# Designing a nanobody against YoeB

The target is the putative mRNA interferase YoeB from Burkholderiales: MTQKKKAKNKAAVASNCKVAWSDHAWDDYLYWQKHNLAIVGEINGLIEEISRDPFRGTGKPEALRGDLTGFWSRRITKEDRLVYIVMEGVIHVMACRFHYE

The starting nanobody, numbered sequentially along its chain, is: EVQLVESGGGLVQPGGSLRLSCAASGYSVSKLALGWYRQAPGKGREFVAAIHEFDITSYADSVKGRFTISRDNSKNTVYLQMNSLRAEDTAVYYCAARYHSRYRFSYWGQGTQVTVSS

All structures here are computed, and every effect on binding is a judgment drawn from a predicted interface, not a measurement.

## 1. What do Ser101Met and Tyr103Phe do?

The calculation favors them, and this design becomes the parent for the next step. In the binder's CDR3, Ser101 hydrogen-bonds to target Tyr100, whereas methionine settles against the target's Leu68, Phe71, Val83 and Met94. That greasy patch suits a flexible, nonpolar side chain. Position 103 makes no steady contact either way, so methionine is the likelier contributor.

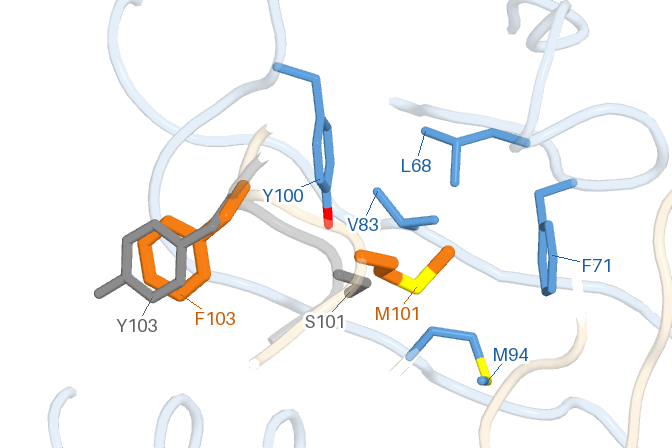
Ser101Met and Tyr103Phe near target Leu68, Phe71, Val83, Met94 and Tyr100, with old side chains gray, new ones orange and target residues blue. Here and below, any dashes link polar atoms that lie close in one sampled model; a bond that most other predictions lack is treated as absent in the text.

## 2. How do His52Phe and Arg102Tyr fare?

They are disfavored, so the parent stays. In CDR2, Phe52 adds contact with target Leu68 but cannot make histidine's hydrogen bond to the backbone of target Asp67. Tyr102 spreads further than arginine, reaching target Arg81, Val83 and Ala95. The extra packing may not repay the lost bond or charge.

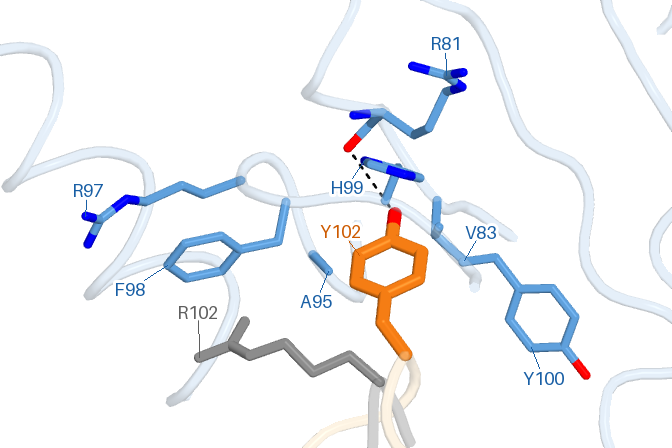
Arg102Tyr with target Arg81, Val83, Ala95, Phe98 and Tyr100.

## 3. What about Ser58Arg with Arg98Leu?

The calculation strongly disfavors this pair. Arg58 keeps serine's hydrogen bond to the backbone of target Thr69. Leu98 still touches target Asp67, but arginine's salt bridge to it is gone, a plausible cost. Binder Ile56 also loses some packing.

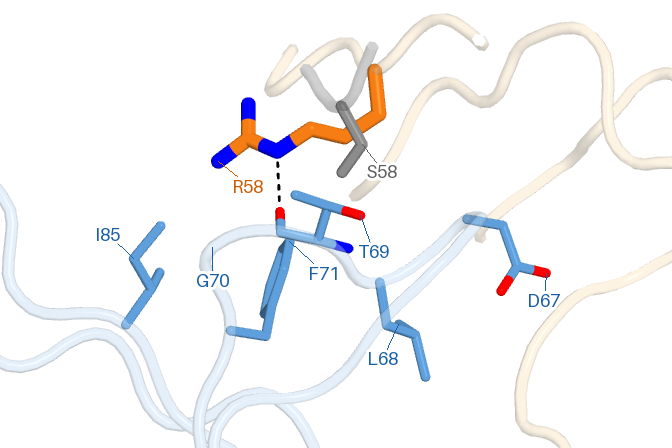
Ser58Arg with target Asp67, Thr69 and Phe71.

## 4. Where do His52Leu and Ile56Leu lead?

They lead to a heavily disfavored design. Leu52 stays against target Phe71 but gives up the Asp67 backbone bond. Leu56, branched differently from isoleucine, no longer reaches target Ile85. Either loss could matter.

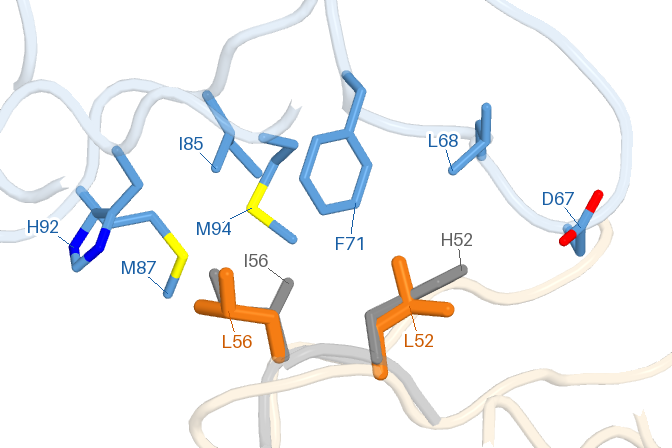
Ile56Leu and His52Leu with target Asp67, Phe71 and Ile85.

## 5. How does the interface take His52Asn and Ser58Ala?

The result is disfavored, and the pose shifts. Asn52 bonds to the target backbone at Thr69 instead of Asp67, while Ala58 lacks the hydroxyl that held Thr69. Binder Glu53 also lets go of target Ser22 and Asp23. The original bonds may help hold CDR2 in place.

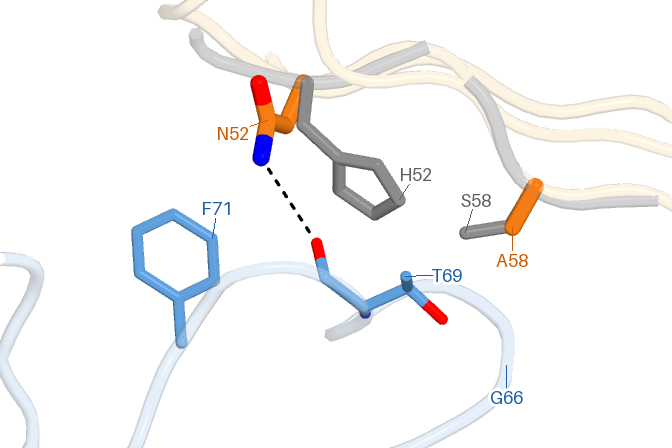
His52Asn and Ser58Ala with target Gly66, Thr69 and Phe71, the old binder laid onto the new pose.

## 6. What happens with Arg98Ser and Arg102Asp?

Together they are sharply disfavored. Ser98 loses the salt bridge to target Asp67, with no steady contact to replace it. Asp102 leaves the target's Phe98 and Tyr100 rings and only grazes its His24. Both short side chains probably lack arginine's reach.

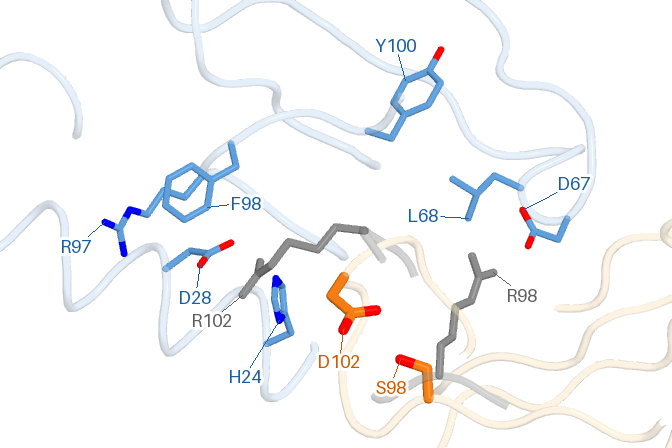
Arg102Asp and Arg98Ser with target His24, Asp67, Phe98 and Tyr100.

## 7. How do Phe54Leu and Tyr99Phe compare?

The calculation favors them, and both carry forward. Leu54 keeps target Ser22 and His92 but drops Ala20, Trp21 and Met94, while position 99 still just brushes target His24. Those contacts do not explain the gain. New hydrogen bonds elsewhere might: binder Tyr37 to target Asp67, and binder Glu53 to the target's His24 backbone.

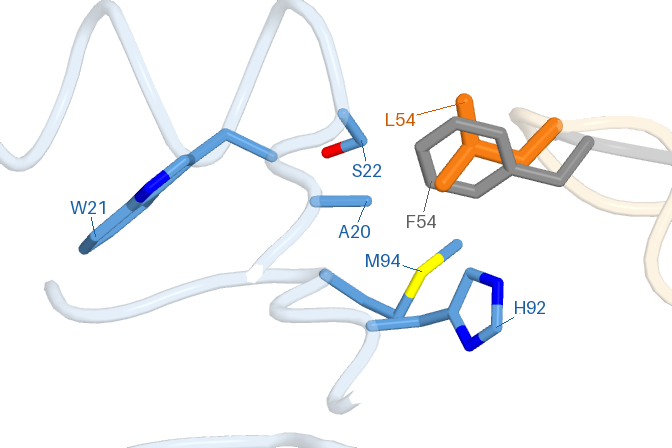
Phe54Leu with target Ala20, Trp21, Ser22, His92 and Met94.

## 8. What comes of Leu54Trp and Met101Trp?

This design is strongly disfavored. Trp54 regains the contacts phenylalanine had, but Trp101 trades target Phe71 and Met94 for Ala95 and Tyr100. Binder Tyr37 and Glu53 lose their bonds to target Asp67 and His24, respectively. The bulky rings may keep neighboring polar groups from seating.

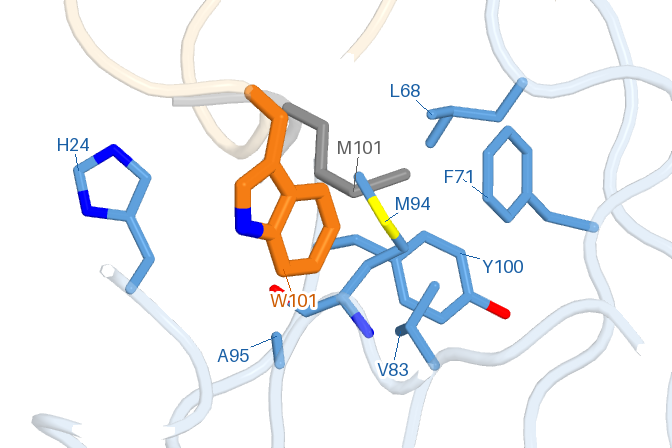
Met101Trp with target Leu68, Phe71, Met94, Ala95 and Tyr100.

## 9. Do Lys31Gln and Glu53Asp make a difference?

The calculation is essentially indifferent, and the parent is retained. In CDR1, Lys31 only skims target His24, and glutamine makes no steady contact. The shorter Asp53 loses glutamate's bonds to target Ser22 and the nearby backbone but keeps one to His24. It also avoids a close approach to the like-charged target Asp23, which may offset the loss.

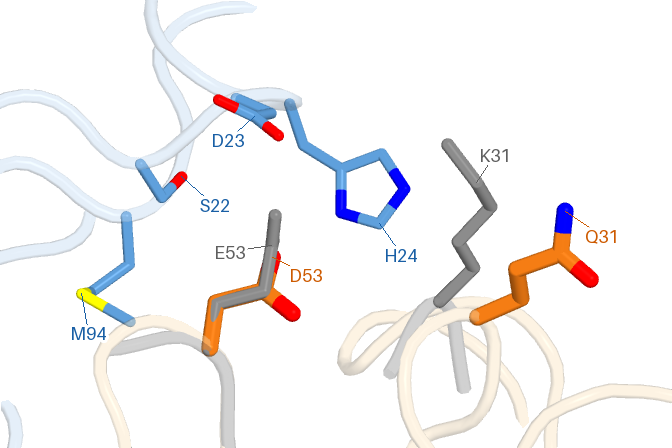
Glu53Asp and Lys31Gln with target Ser22, Asp23 and His24.

## 10. What follows from Glu53Asn and Phe105Tyr?

The pair is disfavored by a wide margin. Asn53 rests on target Ser22 with none of glutamate's hydrogen bonds, while Tyr105 gains one to target Asp67. Since aspartate was tolerated at 53, an acid bonded to target His24 may be what counts, though the tyrosine could share the blame.

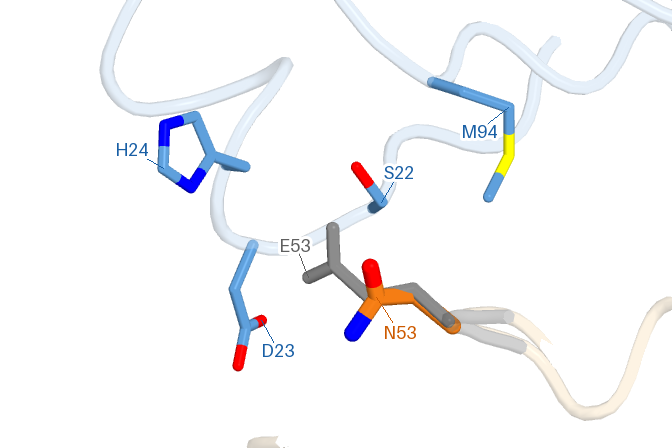
Glu53Asn with target Ser22, Asp23 and His24.

## 11. How are Ile56Tyr and Met101Thr received?

The calculation heavily disfavors them. Tyr56 gains a hydrogen bond to target His92 but loses Phe71 and Met94. Thr101 hardly reaches the patch that methionine covers. Both changes pull away from the same hydrophobic surface, which likely explains the drop.

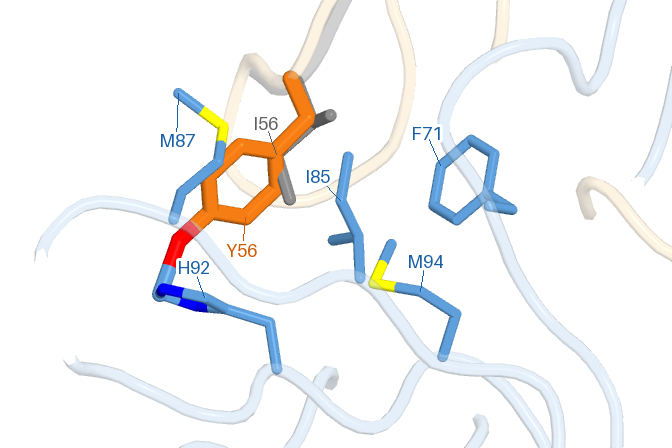
Ile56Tyr with target Phe71, Ile85, His92 and Met94.

## 12. What is the effect of Ile56Val and Arg98Gly?

They are strongly disfavored. One carbon shorter, Val56 keeps target Phe71 and Ile85 but misses Met87, His92 and Met94. Gly98 has no side chain to pair with target Asp67. Each design lacking this salt bridge has fallen far, though always with a second change present.

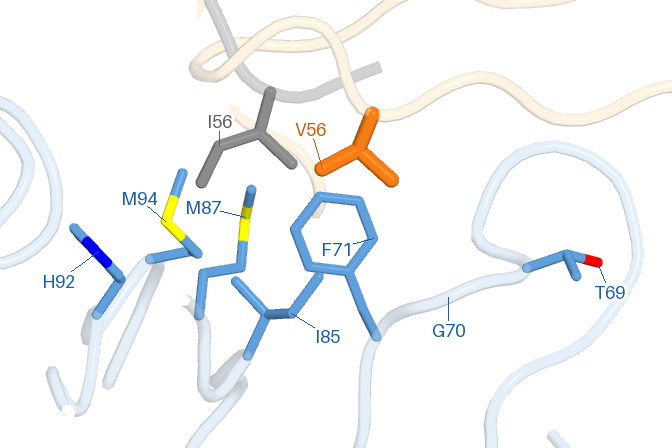
Ile56Val with target Phe71, Ile85, Met87, His92 and Met94.

## 13. What do His52Tyr and Phe105Leu bring?

This pair is favored and joins the parent. Tyr52 keeps the target Asp67 backbone bond and Phe71 contact while adding Leu68. It thus combines phenylalanine's packing with histidine's hydrogen bonding, a plausible source of the gain. Leu105 mostly withdraws from target Asp67, and binder Tyr37 now packs there.

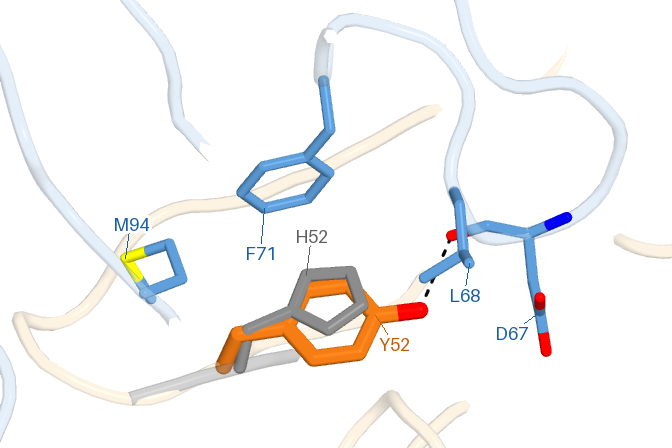
His52Tyr with target Asp67, Leu68 and Phe71.

## 14. How do Ser58Asp and Arg104Asp play out?

They are sharply disfavored, and the binder has no reliably predicted placement. In the parent, Ser58 bonds to the target's Thr69 backbone and Arg104 lightly touches target Glu101. Added negative charge might repel target Asp67 or Glu101, but there are no trustworthy new contacts to confirm that.

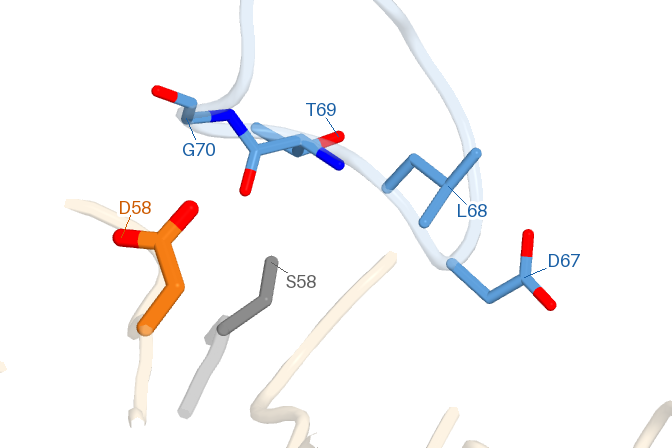
Ser58Asp with target Asp67, Leu68, Thr69 and Gly70.

## 15. What happens with Tyr52His and Met101Ser?

Restoring these starting residues is strongly disfavored. His52 keeps its backbone bond but loses target Leu68, and Ser101 leaves the hydrophobic patch for target His24. Leu68 loses both partners, supporting the idea that covering this surface helps.

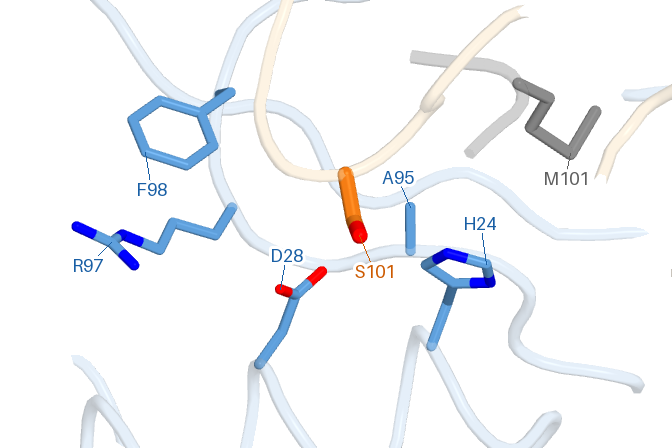
Met101Ser with target His24, Asp28 and Phe98, the old binder laid onto the new pose.

## 16. Where do Arg102Asn and Phe103Tyr leave the design?

It is disfavored relative to the parent. Asn102 bonds to the target backbone at Arg97 and Phe98 but loses Tyr100, while Tyr103 picks up contact with target Phe98. Binder His100 loses its bond to the target's Met94 backbone. The new bonds apparently do not compensate.

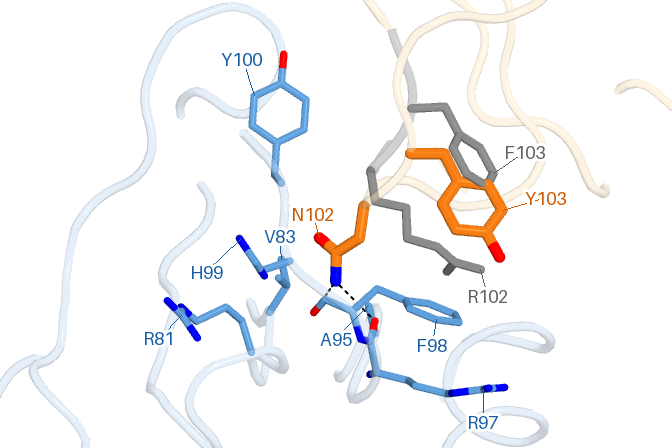
Arg102Asn and Phe103Tyr with target Arg97, Phe98, His99 and Tyr100.

## 17. What about Ser58Gly and Phe103Leu?

The calculation disfavors them. Gly58 gives up the bond to the target's Thr69 backbone, and binder Phe47 loses target Gly66. Neither residue at 103 steadily touches the target, so the missing serine is the more visible explanation.

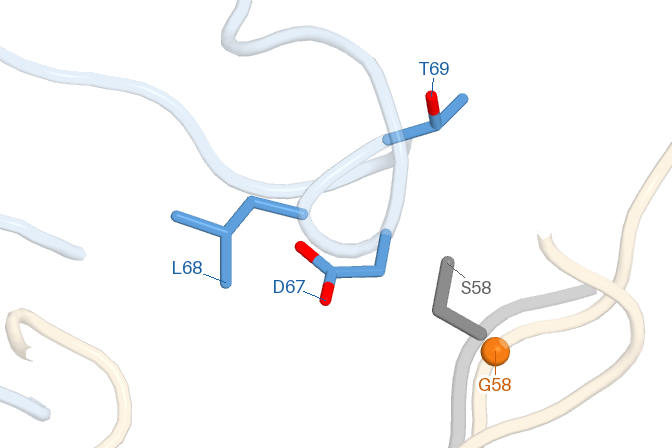
Ser58Gly with target Asp67, Leu68 and Thr69.

## 18. How do Leu54Ala and Arg102Lys fare?

They are disfavored, and the parent stands. Ala54 is too short to keep leucine's contacts with target Ser22 and His92. Lys102 retains the positive charge and target Tyr100, and bonds to the target backbone at Arg97 and Phe98. The vacancy at 54 may be the cost, though neither change is tested alone.

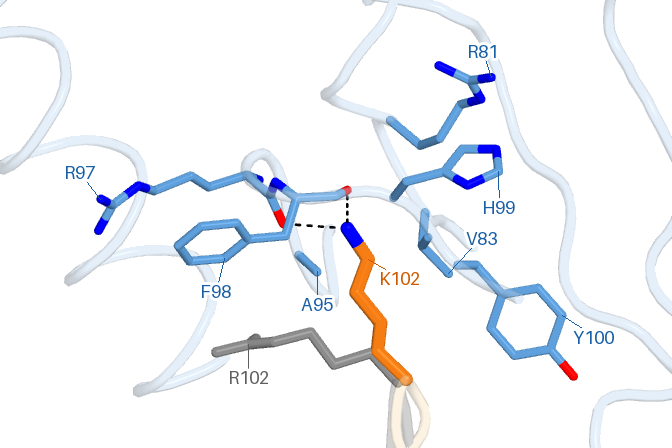
Arg102Lys with target Ala95, Arg97, Phe98 and Tyr100.

## What this target wants

The best design comes from step 13 and carries His52Tyr, Phe54Leu, Tyr99Phe, Ser101Met, Tyr103Phe and Phe105Leu. It is strongly favored over the start, with a confidently predicted interface.

Its sequence is: EVQLVESGGGLVQPGGSLRLSCAASGYSVSKLALGWYRQAPGKGREFVAAIYELDITSYADSVKGRFTISRDNSKNTVYLQMNSLRAEDTAVYYCAARFHMRFRLSYWGQGTQVTVSS

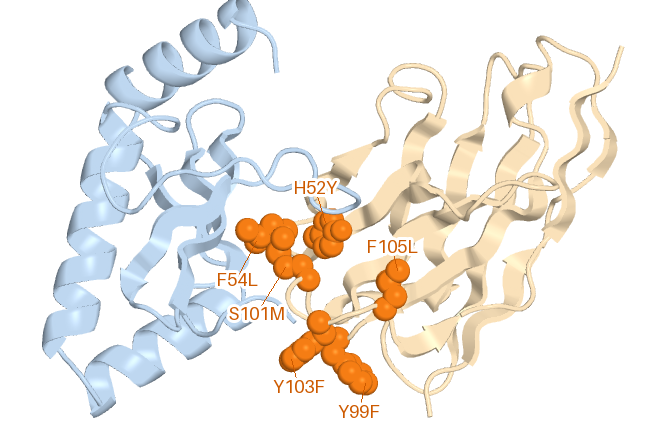
The final complex, with the target pale blue, the binder pale orange and side chains that differ from the start as orange spheres.

Because the changes came in pairs, individual preferences remain inferences. The predictions favor well-fitted hydrophobic cover of target Leu68, Phe71, Val83, Ile85 and Met94, supplied by the binder's flexible Met101, branched Ile56 and aromatic Tyr52.

Around that core, they favor polar anchors. Target Asp67 takes a salt bridge from binder Arg98, a hydrogen bond from framework Tyr37 and a backbone bond from Tyr52. The binder's small Ser58 holds the target's Thr69 backbone, and an acid at binder position 53 engages target His24. At the edges, the binder does best with a medium-sized leucine at 54 and with Arg102 against target Phe98 and Tyr100.

The predictions argue against removing Arg98, reshaping Ile56, shrinking Met101, placing tryptophans at 54 and 101 together, or pairing aspartates at 58 and 104. They also warn against giving up an established hydrogen bond merely for more contact.